The target is a DUF1801 domain-containing protein from Mycobacteriaceae.

Target sequence: MGDVDHYIESLPSGDERAELVRVHRLICTRVDDVGQATSYGMPCYTYRGRPVAAVIVRKKHIAWYPYSGRVLSELADRLDGHPSSPGCLRFTVDTPLSAELVSQLLAIRMRQIEDAQNDLGSPT

Starting minibinder sequence: SDEDDIELFKKILPKVKKEHKDYRNPLEIYDAFMDFVYVFNDIYGNSKKLEKKLKKIAEKEIKKFLKKLNQ

Predicted complex (target, then binder):
């Protein structure tokens, strides 16, 4: 059982846990060989050994942490009106992240990880 | 206070450096340290004034990190 699995199971039964399960499934079906780890003290999903997203219930919202300020800036006005800062996209059970937006967030971050690893070249 | 948040940031920062010890790509290193500033500010500080101060601290650490890679 990974760090994200433990986190979701720690949440009380209810609408926020159900939303976390929904988003969990979206992430796991979209990220090839998805892993789970802890980064910045938060449970996170990984792609190729790099954090790709964390989804954390906060006091007044659910936070999507994209692990790069360039993810949200690349989407700019395509965030469906969800409040954001450079490091966090906020949503709620009543205003959930769409499957399309989740796909876009993941695709941008996965591309960043792929590009960064390709720039290093082959191991020599 | 901002000062208390800065002290906490500096206390956590060594763990962040350790988490990224195997990173080699300069853009990836920059993104990781800057994103930590944004995540920290979202969780603990929640102010643009604090964010600006933390960015300066992170920039110094990025410079040190990149210099070490060139050795």
């Amino acid at each position: 059982m990974g760090d994200v699995d433990h986190y979701i199971e720690s949440l009380p039964s209810g609408d926020e846990r159900a939303e976390l399960v929904r988003v969990h499934r979206l992430i796991c079906t979209r990220v090839d060989d998805v892993g789970q780890a802890t980064s910045y003290g938060m449970p996170c999903y990984t792609y190729r050994g790099r954090p790709v997203a964390a989804v954390i219930v906060r006091k007044k919202h659910i936070a999507w942490y994209p692990y790069s300020g360039r993810v949200l800036s690349e989407l700019a006005d395509r965030l469906d009106g969800h409040p954001s800062s450079p490091g966090c996209l906020r949503f709620t059970v009543d205003t959930p992240l769409s499957a399309e937006l989740v796909s876009q967030l993941l695709a941008i971050r996965m591309r960043q990880i792929e590009d960064a690893q390709n720039d290093l070249g082959s191991p020599t | 206070s901002d000062e208390d948040d800065i002290e906490l940031f500096k206390k956590i920062l060594p763990k962040v450096k350790k988490e990224h010890k195997d990173y080699r790509n300069p853009l990836e290193i920059y993104d990781a340290f800057m994103d930590f500033v944004y995540v920290f500010n979202d969780i603990y500080g929640n102010s643009k004034k604090l964010e600006k101060k933390l960015k300066k601290i992170a920039e110094k650490e990025i410079k040190k990190f990149l210099k070490k890679l060139n050795q």

All structures here are computed, and the effect of each mutation is inferred from how a model scores the predicted interface, with nothing measured experimentally.

## Design 1: Val39 to Leu

Val39, on the binder's second helix, rests against the target's Tyr40, Met42 and Tyr65. Mutating it to Leu is predicted to weaken binding greatly, and the starting sequence remains the working design.

The model can no longer place the binder with confidence, so there are no new contacts to read. Leucine is just as hydrophobic but reaches farther, which suggests that the space among these target side chains suits the compact shape of valine.

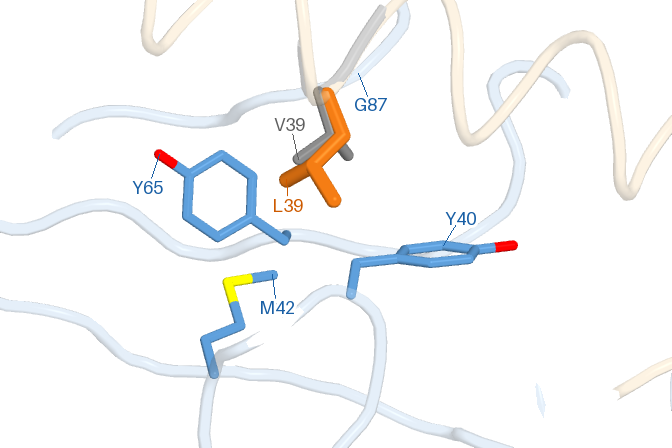
Val39 to Leu near the target's Tyr40, Met42 and Tyr65, with the old side chain in gray, the new one in orange and target residues in blue. These views use one predicted model apiece and draw its polar contacts as dashes; the text counts only contacts that most of the models share.

## Design 2: Asp42 to Met

Binder Asp42, a turn farther along that helix, forms a salt bridge with the target's Arg90, hydrogen bonds to Tyr65 and lies against Cys88. With Met here, the design is far inferior by the score and is dropped.

No reliable binding arrangement emerges. Methionine cannot pair with an arginine's charge and is a poor hydrogen bond acceptor, so the loss of both polar interactions is a likely cause.

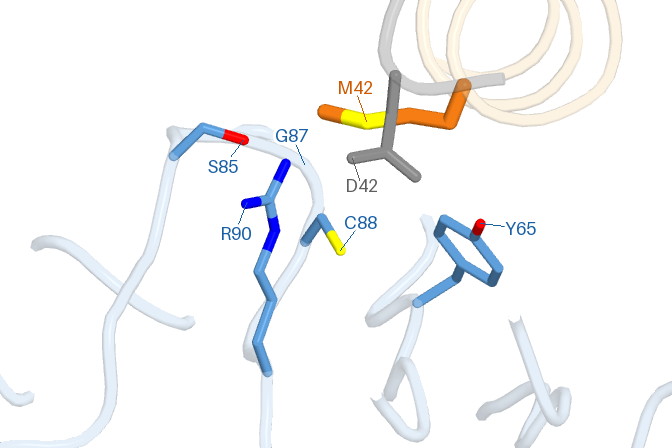
Asp42 to Met, with the target's Tyr65, Cys88 and Arg90.

## Design 3: Asn46 to Leu

Asn46 sits in the binder loop after the second helix and has no consistent contact with the target. Changing it to Leu leaves predicted binding essentially unchanged, and the working design keeps Asn.

The leucine finds no partner either, so it probably has no target surface to bury against. Elsewhere, binder His20 loses its contact with the target's Tyr40, at no apparent cost.

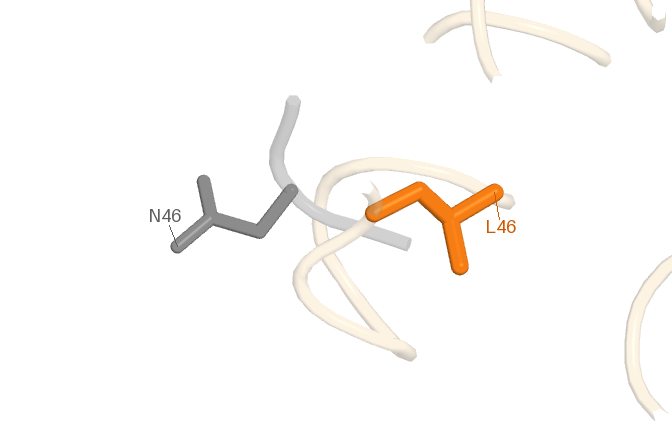
Asn46 to Leu, with no target residue near enough to be drawn.

## Design 4: Glu19 to Arg

From the binder's first helix, Glu19 hydrogen bonds to the target's Ser39 and to the backbone of Tyr40. The mutation to Arg is expected to reduce affinity and is not kept.

Arg19 only grazes the target's Thr38. Binder His20 also leaves Tyr40, Asn25 leaves Leu120, and Asp35 loses its hydrogen bond to the Ser68 backbone. A glutamate side chain accepts hydrogen bonds whereas an arginine donates them, so the replacement is probably mismatched to the groups that the target presents here.

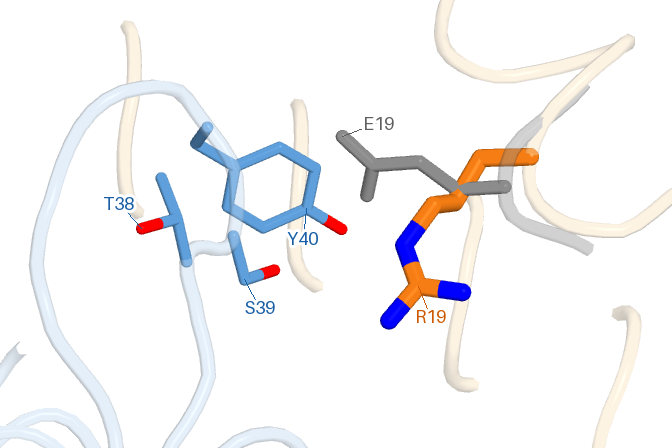
Glu19 to Arg, beside the target's Thr38, Ser39 and Tyr40.

## Design 5: His20 to Leu

The next binder residue, His20, leans on the target's Tyr40. Replacing it with Leu is predicted to strengthen binding, and this becomes the working design.

Leu20 makes no lasting contact with the target, and binder Asn25 loses touch with Leu120, so the contacts do not explain the gain. Leucine favors helices more than histidine does and might steady the end of the first helix, but that is conjecture.

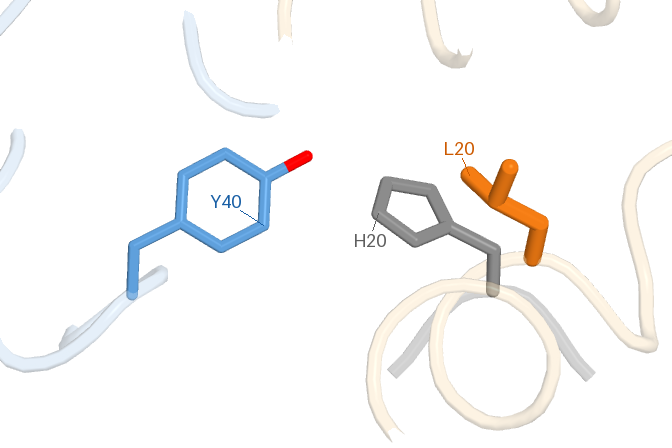
His20 to Leu, next to the target's Tyr40.

## Design 6: Glu19 to Leu

In the working design, binder Glu19 hydrogen bonds to the target's Ser39. A design with Leu in its place is inferior by the score, so Glu stays.

Leu19 merely brushes the target's Tyr40, and its side chain cannot form a hydrogen bond. With a positive and a hydrophobic replacement both falling short, the position appears to need an acceptor that can reach Ser39.

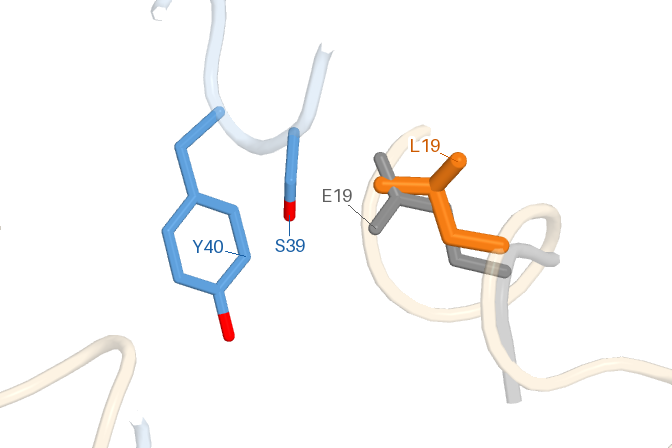
Glu19 to Leu, with the target's Ser39 and Tyr40.

## Design 7: Tyr38 to Ser

Tyr38, on the binder's second helix, lies over Pro86 and Gly87 in a target loop. Shortening it to Ser has little effect on expected affinity, and the mutation is not carried forward.

Ser38 still touches Pro86 but not Gly87. Binder Asn25 gains a hydrogen bond to the backbone of the target's Ala116 and a contact with Leu120, and Asp35 gains a hydrogen bond to Tyr40, while Asp42 stops packing against Tyr65. These adjustments may offset the loss of the ring.

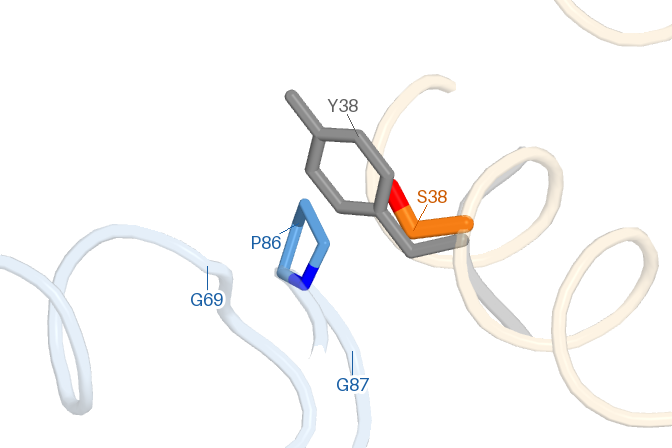
Tyr38 to Ser, near the target's Gly69, Pro86 and Gly87.

## Design 8: Leu27 to Gln and Glu28 to Tyr

Two neighbors near the start of the binder's second helix change together, Leu27 to Gln and Glu28 to Tyr. Leu27 has no persistent target contact in the working design, while Glu28 forms a salt bridge with the target's Arg50 and touches Ala116. The pair is predicted to weaken binding sharply, and neither mutation is kept.

Gln27 makes no steady contact, Tyr28 settles against the target's Ala116 and Asp119, and the binder shifts position. New contacts appear, including one from binder Tyr23 to Ala116, but Asn25 leaves Ala116, Tyr38 leaves Gly87 and Asp42 loses its hydrogen bond to Tyr65. Removing the charge that pairs with Arg50 is a plausible cause, although the two mutations cannot be separated.

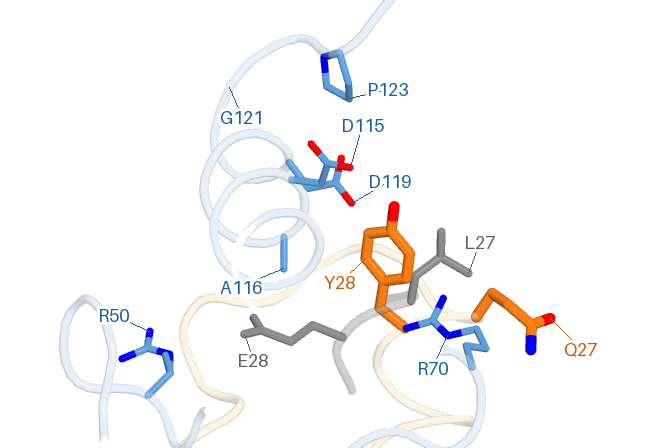
Leu27 to Gln and Glu28 to Tyr, among target residues including Arg50, Arg70, Ala116 and Asp119.

## Design 9: Tyr23 to Asn

Tyr23, in the loop joining the binder's first two helices, lies against the target's Arg50. Expected affinity falls steeply when it becomes Asn, and the working design retains Tyr.

The predicted complex is too uncertain to give contacts. An aromatic ring offers an arginine a broad face to rest on, and asparagine is probably too small to do the same. The ring may also help shape the binder's loop.

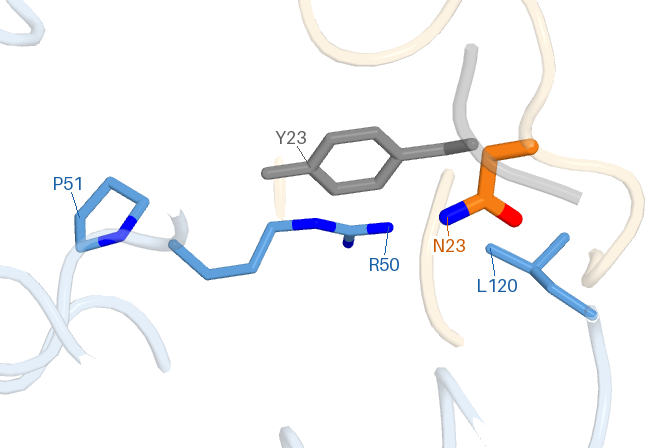
Tyr23 to Asn, with the target's Arg50, Pro51 and Leu120.

## Design 10: Pro26 to Asp and Tyr30 to Met

Pro26 and Tyr30 are a turn apart at the beginning of the binder's second helix, and neither makes regular contact with the target. Mutating Pro26 to Asp and Tyr30 to Met is expected to enhance affinity, and both mutations enter the working design.

Neither new side chain engages the target, so direct contacts do not account for the result. Aspartate often stabilizes the start of a helix and methionine fits helices well, so the effect may lie within the binder. Either mutation, or both, could be responsible.

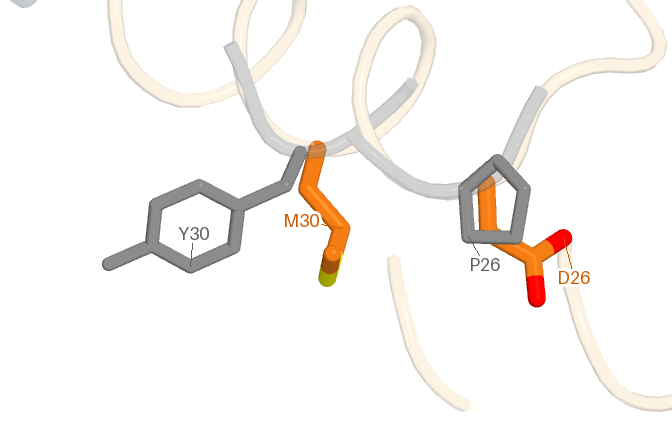
Pro26 to Asp and Tyr30 to Met, with no target residue close enough to show.

## Design 11: Asp31 to Asn and Tyr38 to Glu

This design combines Asp31 to Asn with Tyr38 to Glu on the binder's second helix. Asp31 forms a salt bridge with the target's Arg70 and a hydrogen bond with Ser68, while Tyr38 covers Gly69, Pro86 and Gly87. The combination is far inferior by the score and is set aside.

The model finds no dependable placement for the binder. Asparagine removes the charge facing Arg70, and glutamate puts a charge where a ring lay over proline and glycine. Both could plausibly hurt, and this design cannot divide the blame.

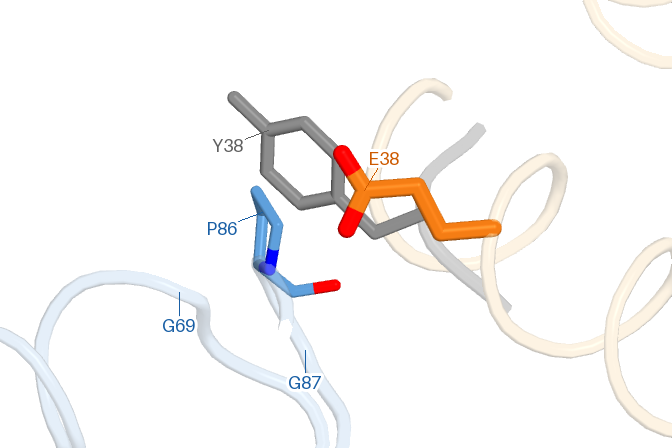
Tyr38 to Glu, one of the two mutations, near the target's Gly69, Pro86 and Gly87.

## Design 12: Asp31 to Gly

Binder Asp31, the partner of the target's Ser68 and Arg70, now changes alone, to Gly. Binding is predicted to be much weaker, so Asp remains.

Gly31 makes no stable contact with the target. Binder Leu27, which touches Arg70 in the current working design, loses that contact, and Tyr38 comes away from Gly69. The aspartate thus appears to secure this whole target loop, which would also fit design 11. Glycine's tendency to loosen a helix may add to the loss.

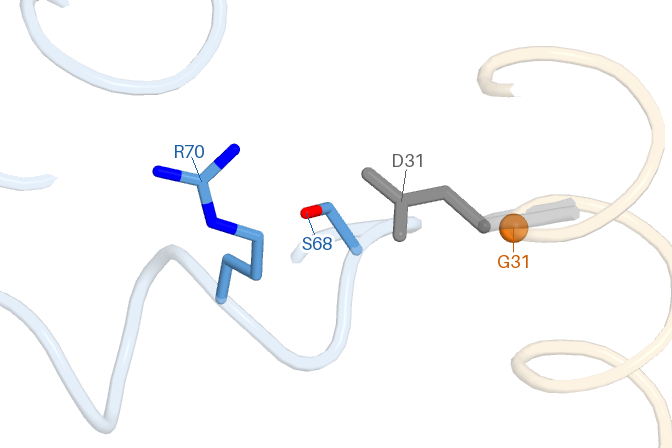
Asp31 to Gly, facing the target's Ser68 and Arg70.

## Design 13: Tyr38 to Ser

Tyr38 to Ser returns, this time in a binder carrying Asp26 and Met30, where the tyrosine touches the target's Gly69 as well as Pro86 and Gly87. Here the mutation is expected to reduce affinity, and it is not adopted.

Ser38 reaches only Pro86, and none of the compensating contacts of design 7 appear. The ring also covers more of the target in this background, so there is probably more to lose. A mutation that is neutral in one sequence need not be neutral in a close relative.

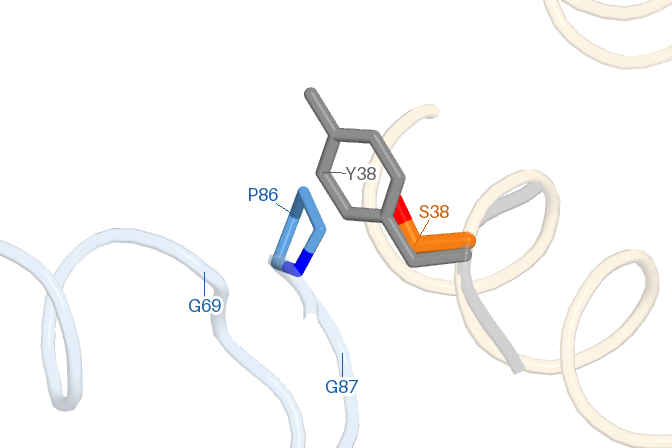
Tyr38 to Ser in the later background, with the target's Gly69, Pro86 and Gly87.

## Design 14: Glu19 to His

Binder Glu19, which in the working design hydrogen bonds to the target's Ser39 and the Tyr40 backbone, is mutated to His. The prediction is for a large weakening of binding, and Glu is again retained.

His19 holds no consistent target contact, and binder Tyr38 loses Gly69. Histidine can accept a hydrogen bond, but it is shorter, more rigid and lacks the negative charge. Taken with Arg and Leu, it suggests that this site depends on the reach and geometry of the glutamate carboxylate.

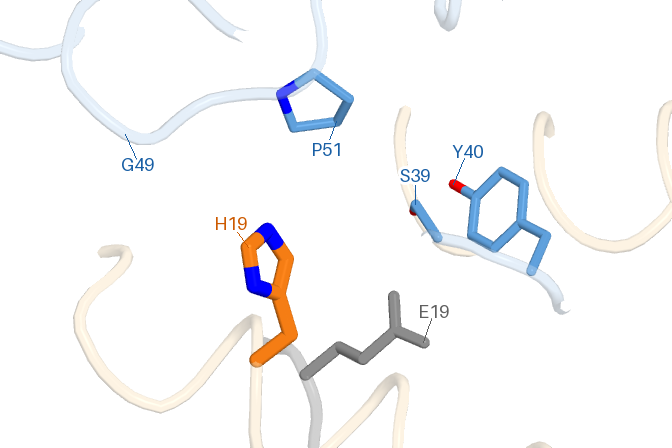
Glu19 to His, with the target's Ser39, Tyr40, Gly49 and Pro51.

## Design 15: Asp35 to Phe

Asp35, in the middle of the binder's second helix, touches the target's Tyr67 and Ser68 and hydrogen bonds to the Ser68 backbone. With Phe in its place, the design is superior by the score and becomes the working design.

The ring nestles among the target's Tyr40, Tyr65, Pro66, Tyr67, Ser68 and Gly87. Binder Glu19 now also lies against Tyr40, and Asp31 gains a hydrogen bond to the Gly69 backbone. In exchange, binder Tyr38 gives up Gly87, Val39 gives up Tyr40 and Asp42 no longer packs against Tyr65, all target residues that Phe35 now touches. The aspartate seems to have underfilled a tyrosine-lined hollow, where burying a ring is worth more than the lost hydrogen bond.

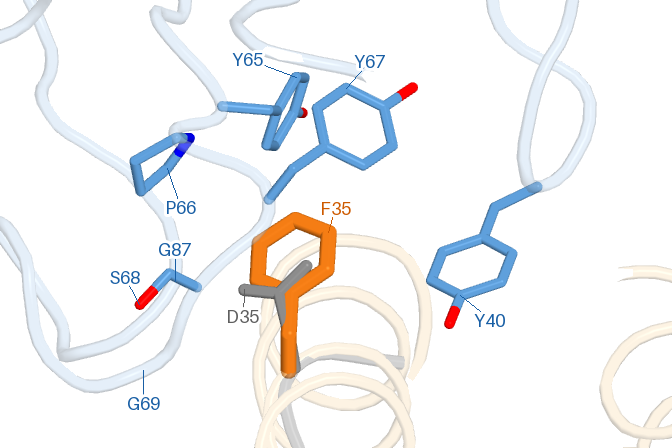
Asp35 to Phe, surrounded by target residues including Tyr40, Tyr65, Pro66, Tyr67, Ser68 and Gly87.

## Design 16: Asn25 to Ser and Asn46 to Leu

Two binder loop residues change, Asn25 to Ser and Asn46 to Leu. Asn25 touches Ala116 on a target helix, while Asn46 has no regular partner. Together the mutations are expected to reduce affinity substantially, and the working design stands.

Ser25 only skims the target's Ala116 and Leu120, and Leu46 still finds no partner. Added contacts from binder Val39 to Met42 and from Asp42 to Tyr65 do not rescue the design. Since Asn46 to Leu was neutral in design 3, suspicion falls on the shorter side chain at 25, but the background has changed and Ser25 is never tested alone.

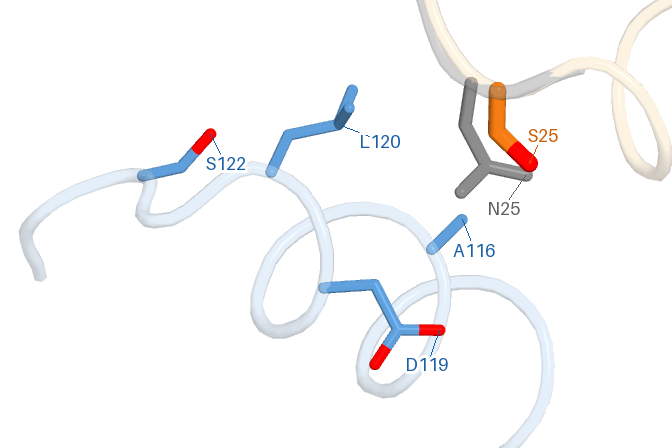
Asn25 to Ser, one of the two mutations, near the target's Ala116, Asp119 and Leu120.

## The resulting binder

The best design overall is design 15, which carries His20 to Leu, Pro26 to Asp, Tyr30 to Met and Asp35 to Phe. It is far superior to the starting sequence by the score, and its interface is predicted with confidence.

Final sequence: SDEDDIELFKKILPKVKKELKDYRNDLEIMDAFMFFVYVFNDIYGNSKKLEKKLKKIAEKEIKKFLKKLNQ

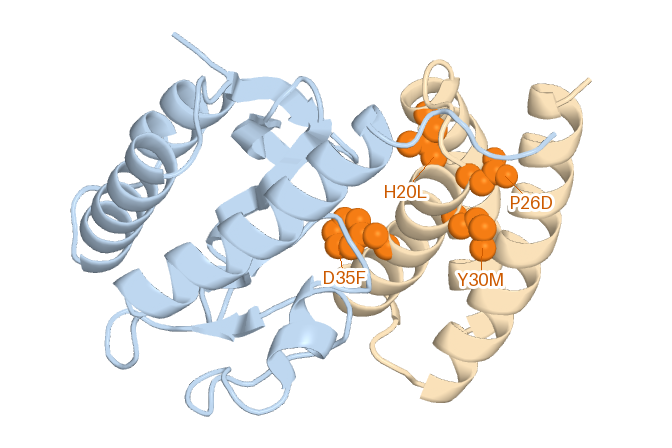
The final complex, with the target in pale blue, the binder in pale orange and the side chains that differ from the start as orange spheres.

## What the target wants

The predictions favor a binder helix with a hydrophobic center flanked by acidic residues. At the center, Phe35 fills the hollow by the target's Tyr40, Tyr65 and Tyr67, beside a compact Val39 on Tyr65 and a Tyr38 ring over Gly69 and Pro86. Binder Val16, Ala32 and Phe36 also meet Tyr40, though none is varied here.

Around this center, the favored binder offers carboxylates to the target's arginines: Glu28 to Arg50, Asp31 to Arg70 and Asp42 to Arg90. The evidence is direct for positions 31 and 42, and comes from a paired mutation for 28. The predictions also favor Glu19 as the acceptor for the target's Ser39 and Tyr40 backbone, an aromatic Tyr23 against Arg50 and, less certainly, Asn25 against Ala116. Leu20 and the Asp26 and Met30 pair are worth keeping, although contacts do not explain their benefit.

The changes to avoid, by these predictions, are removing the carboxylates at binder positions 19, 28, 31 and 42, enlarging Val39, and trading the rings at 23 or 38 for small polar side chains. The acid that proves profitable to replace is Asp35, which has no salt bridge and faces an aromatic surface.